The target was the mitochondrial ATP synthase gamma subunit (ATPC) of Arabidopsis thaliana: ISTQVVRNRMKSVKNIQKITKAMKMVAASKLRAVQGRAENSRGLWQPFTALLGDNPSIDVKKSVVVTLSSDKGLCGGINSTVVKVSRALYKLNAGPEKEVQFVIVGEKAKAIMFRDSKNDIVLSVTELNKNPLNYAQVSVLADDILKNVEFDALRIVYNKFHSVVAFLPTVSTVLSPEIIEKESEIGGKLGELDSYEIEGGETKGEILQNLAEFQFSCVMFNAVLENACSEMGARMSAMDSSSRNAGEMLDRLTLTYNRTRQASITTELIEIISGASALEAAK

The starting binder was a nanobody, numbered sequentially rather than by an antibody scheme: EVQLVESGGGVVQPGRSLRLSCAASGFTFSDYAMHWVRQAPGKGLEWIGNIYYSGSTYYNPSLKSLVTISRDDSTNTLYLQMNSLRAEDTAIYYCARLPKYYKWSGTRLEFDYWGKGTLVTVSS

Co-folded model of the target and the binder:
Amino acid sequence: ISTQVVRNRMKSVKNIQKITKAMKMVAASKLRAVQGRAENSRGLWQPFTALLGDNPSIDVKKSVVVTLSSDKGLCGGINSTVVKVSRALYKLNAGPEKEVQFVIVGEKAKAIMFRDSKNDIVLSVTELNKNPLNYAQVSVLADDILKNVEFDALRIVYNKFHSVVAFLPTVSTVLSPEIIEKESEIGGKLGELDSYEIEGGETKGEILQNLAEFQFSCVMFNAVLENACSEMGARMSAMDSSSRNAGEMLDRLTLTYNRTRQASITTELIEIISGASALEAAK
Amino acid sequence: EVQLVESGGGVVQPGRSLRLSCAASGFTFSDYAMHWVRQAPGKGLEWIGNIYYSGSTYYNPSLKSLVTISRDDSTNTLYLQMNSLRAEDTAIYYCARLPKYYKWSGTRLEFDYWGKGTLVTVSS
């Protein structure tokens, strides 16, 4: 190994270190921009879930799994985790008279699931986070999903943000108006809705439909924000680790460079001494 | 290029049945959900139903008992079977393709390709 080869490797590692530090800073900035909004959105839908139910173990004929992932990699296990949970939900809910379909948000889950689940994917959306995220934008996506799928239960799979070093795989369930009404007849939580006076001439079914649609929009908004935070946090951690590893590699390469350079000097000195010794022996 | 061509329209008596066809070309038909939409004279577009690449079908609740959507992936053809036709079923019938994979644009998901339509007239 020549000293020039080691020096060139040192230059490459130093550039990688600079790039990963910059990527960490960008992810940190993006996390700060969205974190407060994600945390504030957590309580938005909880009263609706308490009223309408989200029974994740309910046995239904038609399940749709909404898998939230990132468009970009280098964010740890964010994407593999939601795929694993989505596949587990498929196994739990698929059967002879039961159907499971996927709605995939993000390029990374799409790429993984396309290989073995292509025929079960009904919708795949990428570049959601390319534009500023707000409730209006996410509510349009939520409406597109509701309009294009039929379901008894929607199960939203995402990574809830805890910290830059921790995210929690989470499944939020939204039930169809038909299932909600059926559960209230069996004595479910919706009995409280029957005690309210209905105004404006709307039917109970129309009210349940509107509430379920609003619940889904709110859950999706929170889930998208949570997953964005978890992505940025995981990317910060991945970039920090990569930058530290590059620094350690640079230290090792510096030692190798110094040893290689010293060995070359020693070899040159040995050859000069040997040549001088051979010359004196010839005398 | 993507092309959708409807056929099978015409004049039909009330109470009769009619089957419309949509010939697809320029894309892998078996990978896409396909839709039927109609427009009665002087009215807006009315979604009839769809069929996914898996064979699953979904219908407008007001039309559910009157229509059946099917597909033949070997011939790249989408079908709409209509039964017990009424005068209010007079319309131009379109087939349309919904993108399965798309980039978010900030606006509602729309059909990316439409046929020219085929006219169905239900009259005595």

The site centred on the target's Leu123–Thr126 strand and the helix bearing Val140 to Asn148. The binder's CDR3 paired with the strand through the backbones of Lys100, Tyr102 and Trp104, while Tyr52 of CDR2 lay against target Val122 and Asn148. All structures and outcomes were computed, and none was measured experimentally. Each step changed the best binder so far, termed the parent sequence.

The first step made p.Lys100Gly and p.Tyr102Asn in CDR3. Both original residues paired with the target strand, and the tyrosine also rested on target Leu123 and Val125. Predicted binding was greatly reduced. The binder could not be placed reliably, perhaps because glycine loosened the paired backbone and asparagine offered little hydrophobic surface.

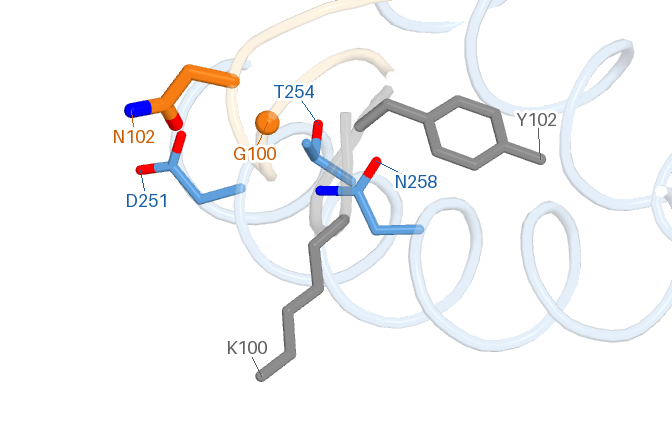
Changes p.Tyr102Asn and p.Lys100Gly (old side chains gray, new orange) with target Asp251, Thr254 and Asn258 (blue), the parent overlaid on the new pose. Each close-up shows one of several predicted models, with close polar atoms joined by dashes; the discussion ignores those that don't recur across predictions.

The second step paired p.Tyr58Phe in CDR2 with p.Glu110Asp in CDR3, at positions lacking consistent target contact. Predicted binding improved, and both changes entered the parent sequence. Neither new residue engaged the target consistently, so the contacts left the gain unexplained.

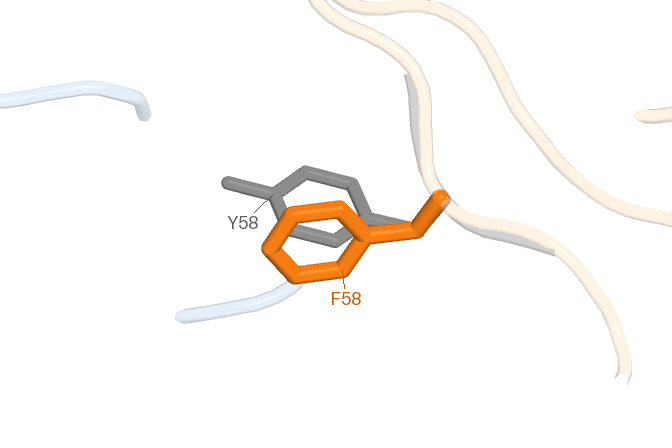
Change p.Tyr58Phe, the parent overlaid on the new pose, with no target residue near enough to draw.

The third step combined p.Tyr53His, p.Lys103Ser and p.Asp110Ser. In the binder, Tyr53 of CDR2 had hydrogen-bonded to target Gln101, Lys103 of CDR3 had formed a salt bridge with target Glu127, and Asp110 had no regular partner. The result was a large reduction in predicted binding. Losing the polar contacts may have mattered, but no dependable pose emerged to confirm this.

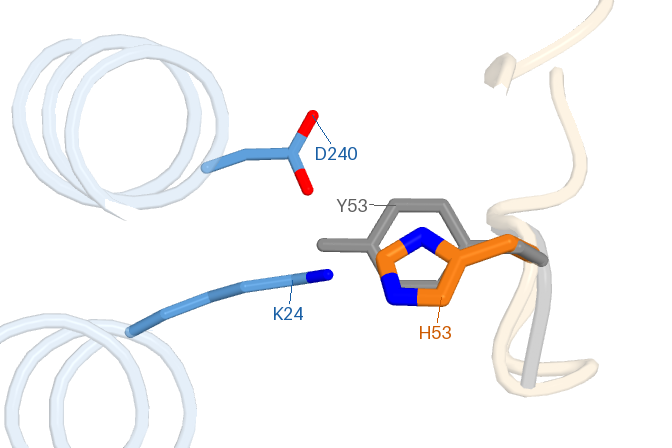
Change p.Tyr53His with target Lys24 and Asp240, the parent overlaid on the new pose.

In the fourth step, p.Lys103Ser and p.Asp110Ser accompanied p.Pro99Ser, at a CDR3 proline that grazed target Leu123. Predicted binding was again much reduced. The pose was uncertain; the loop may have missed the proline's rigidity, the salt bridge, or both.

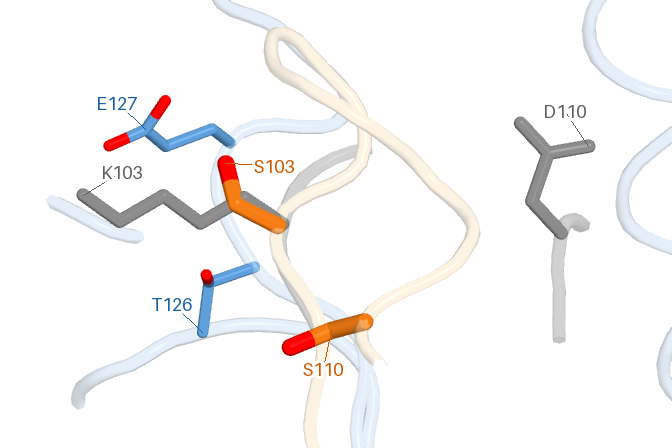
Changes p.Lys103Ser and p.Asp110Ser with target Thr126 and Glu127.

The fifth step joined p.Lys103Ser and p.Asp110Ser to p.Thr107Pro, where the CDR3 threonine had lightly touched target Val140 and Asp144. This sharply reduced predicted binding and left no credible pose. Proline might have distorted the loop, although the two serine changes were also suspects.

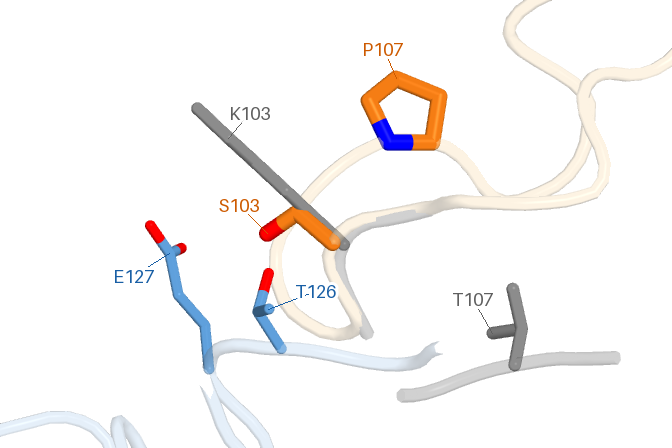
Changes p.Lys103Ser and p.Thr107Pro with target Thr126 and Glu127.

The sixth step made p.Leu98Phe and p.Asp110Ser, the CDR3 leucine having only brushed target Asn148. Predicted binding was improved, and both changes were kept. Binder Phe98 packed against target Leu123, Asp144 and Asn148, suggesting that the larger ring filled space between strand and helix. Binder His35 and Trp47 also gained contact with target Lys147, and His35 hydrogen-bonded to target Asn148. In exchange, binder Tyr53 stopped packing against target Gln101, and binder Leu109 lost its backbone bond to target Asp144.

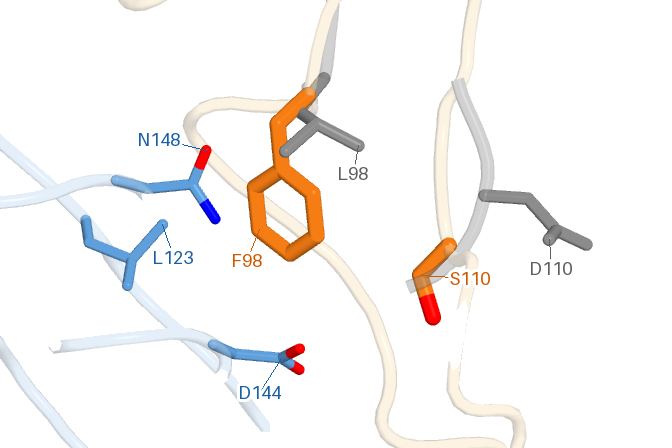
Changes p.Leu98Phe and p.Asp110Ser with target Leu123, Asp144 and Asn148.

The seventh step introduced p.Ser54Tyr in CDR2 and p.Tyr101Phe, p.Lys103His and p.Trp104Tyr in CDR3. On the target, the serine had bonded to Glu150, the tyrosine had met Lys110, Phe114 and Ser124, and the lysine had paired with Glu127. The tryptophan had covered target Val125, Leu128, Gln137, Val140 and Leu141. Predicted binding was heavily reduced. No trustworthy pose remained, and a smaller ring on this mostly hydrophobic patch was one plausible cause among several.

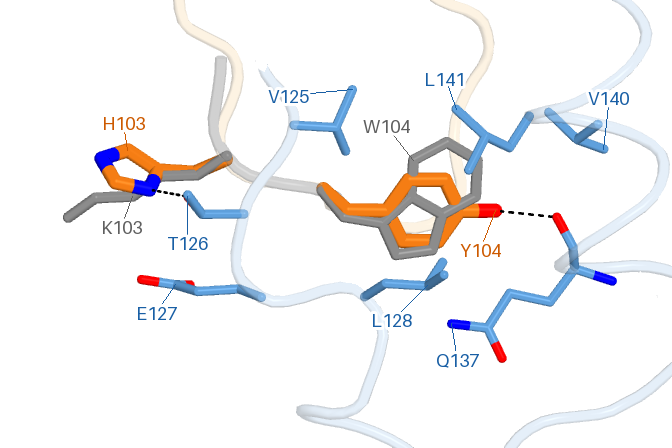
Changes p.Trp104Tyr and p.Lys103His with target Val125–Leu128, Gln137, Val140 and Leu141.

The eighth step comprised p.Phe98Leu, p.Pro99Gly and p.Lys103Ser, replacing the ring between strand and helix, the adjacent proline and the partner of target Glu127. A large reduction in predicted binding followed. The new contacts could not be established, but poorer packing and a looser loop may have acted together.

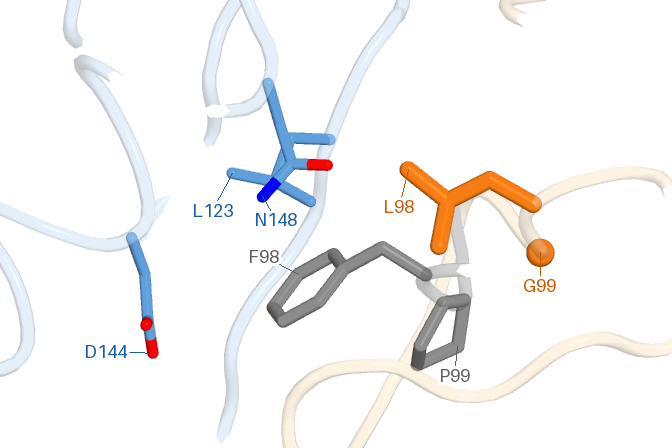
Changes p.Phe98Leu and p.Pro99Gly with target Leu123, Asp144 and Asn148.

The ninth step combined p.Phe98Leu and p.Lys103Ser with p.Asn50Tyr, at a CDR2 residue bonded to the backbone of target Lys147. Predicted binding was reduced. In the binder, Tyr50 kept that bond and Ser103 bonded to target Thr126, but Leu98 scarcely reached target Asn148. The contacts of binder His35 and Trp47 also vanished, so losing the phenylalanine probably outweighed the hydrogen bonds gained elsewhere.

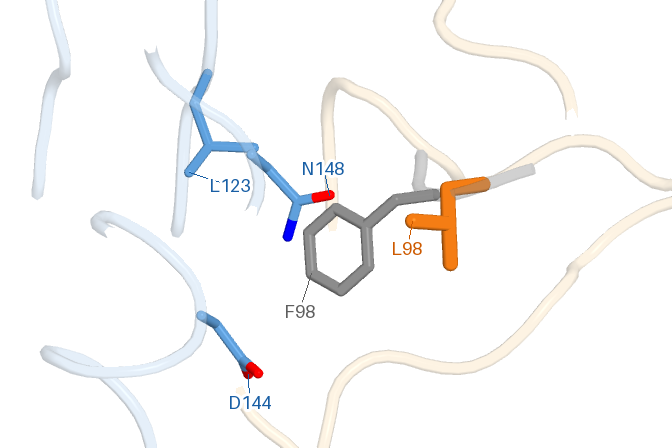
Change p.Phe98Leu with target Leu123, Asp144 and Asn148.

The tenth step brought together p.Ala33Val, p.Tyr53His, p.Lys103Ser and p.Leu109Glu. The CDR1 alanine had skimmed target Lys147 and Asn148, the tyrosine and lysine had engaged target Gln101 and Glu127, and the CDR3 leucine lacked a stable partner. Predicted binding improved, making this the parent sequence. Binder Val33 sat against target Asn148, and binder Ser103 bonded to target Thr126; the histidine hardly met target Gln101, and the glutamate made no lasting contact. Closer packing by valine may have helped, though it was not isolated. The salt bridge was evidently dispensable in this background.

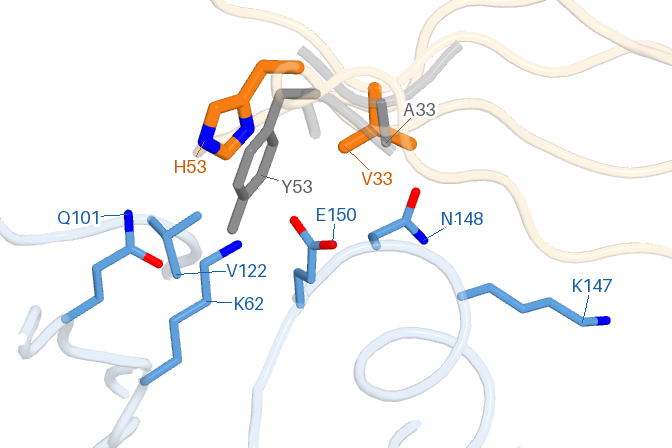
Changes p.Tyr53His and p.Ala33Val with target residues including Gln101, Lys147 and Asn148.

The eleventh step made p.Val33Thr, beside target Asn148, and p.Ser56Arg, at a CDR2 serine bonded to target Glu150. The pair reduced predicted binding. Threonine kept the packing and added a bond to the backbone of target Asn148, whereas arginine only grazed target Glu150 and Gln209. Binder His35 and Tyr52 lost packing against target Lys147 and Val149, respectively. Despite its complementary charge, arginine was probably too long to replace the serine's bond.

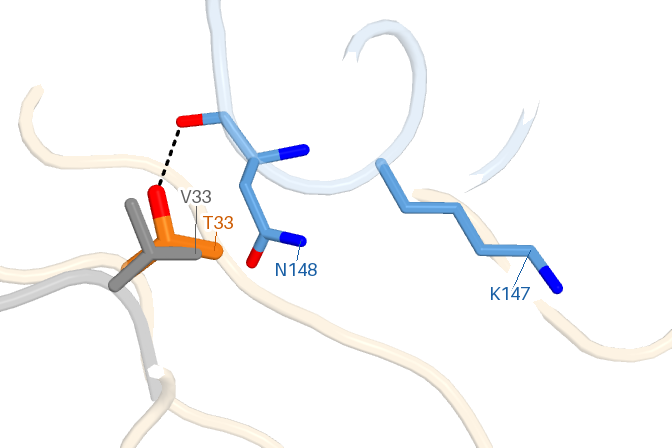
Change p.Val33Thr with target Lys147 and Asn148.

The twelfth step coupled p.Val33Thr with p.Ser110Pro, where the serine had marginal contact with target Asp144. Predicted binding was essentially unchanged. Threonine again made its extra bond, and proline found no steady partner. Binder Ser103 switched from target Thr126 to Glu127, which binder Ser105 also engaged, apparently with little net effect.

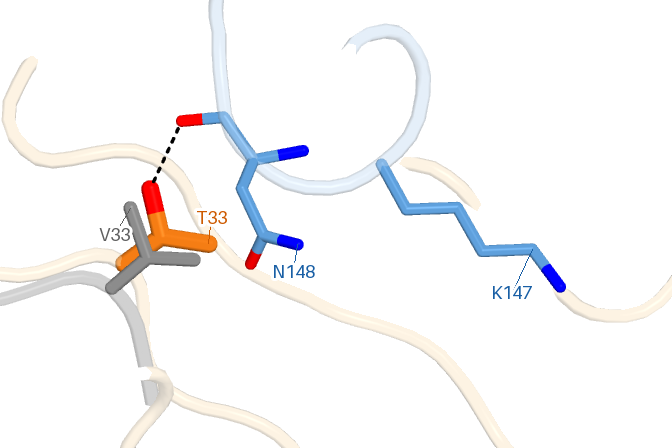
Change p.Val33Thr beside target Lys147 and Asn148.

In the thirteenth step, p.Val33Thr came with p.Ser30Asp and p.His53Arg. The CDR1 serine had no persistent contact, and the histidine lay at the edge of target Gln101. Predicted binding stayed about the same. Threonine behaved as before, aspartate remained unengaged and arginine merely brushed target Gln101 and Val122, suggesting that binder positions 30 and 53 were peripheral.

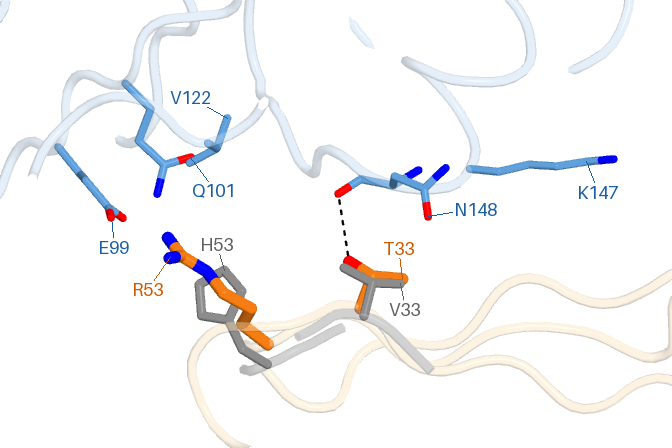
Changes p.Val33Thr and p.His53Arg with target residues including Gln101, Val122 and Asn148.

The fourteenth step combined p.Val33Thr and p.His53Tyr with p.Tyr113Val, at a CDR3 tyrosine without regular target contact. There was no appreciable change in predicted binding. Binder Tyr53 regained its bond to target Gln101 and leaned on target Val122, threonine repeated its bond, and the new valine stayed unengaged. These added hydrogen bonds seemed to contribute little.

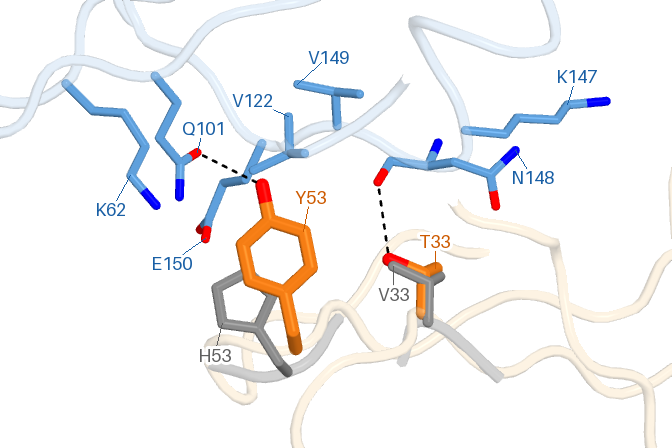
Changes p.His53Tyr and p.Val33Thr with target residues including Gln101, Val122 and Asn148.

The best design came from the tenth step, with predicted binding greatly improved over the start: EVQLVESGGGVVQPGRSLRLSCAASGFTFSDYVMHWVRQAPGKGLEWIGNIYHSGSTFYNPSLKSLVTISRDDSTNTLYLQMNSLRAEDTAIYYCARFPKYYSWSGTRESFDYWGKGTLVTVSS

It carried p.Ala33Val, p.Tyr53His, p.Tyr58Phe, p.Leu98Phe, p.Lys103Ser, p.Leu109Glu and p.Glu110Ser, and its interface was modelled with confidence.

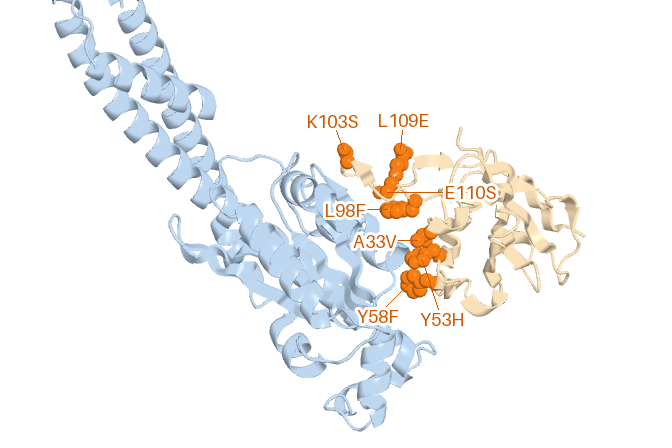
The final complex, target pale blue and binder pale orange, with side chains differing from the start as orange spheres.

Overall, the predictions favored a CDR3 whose backbone paired with target Ser124 and Thr126 through binder positions 100, 102 and 104. Aromatic side chains surrounded this pairing: binder Tyr101 lay on target Phe114, while binder Phe98, Tyr102 and Trp104 spanned strand and helix. Around target Lys147 and Asn148, the favored binder offered a compact Val33, the rings of His35, Trp47, Tyr52 and Phe58, and a hydrogen bond from Asn50. Small hydroxyl side chains suited binder positions 54 and 56, facing target Glu150, and 103, facing target Thr126. Binder positions 53 and 110 tolerated variety, and 33 accepted threonine. Although the evidence came from combined changes, the predictions argued against shrinking binder Phe98, Tyr102 or Trp104, replacing Pro99, introducing glycine at 100 or proline at 107, and placing bulky residues at 54 or 56.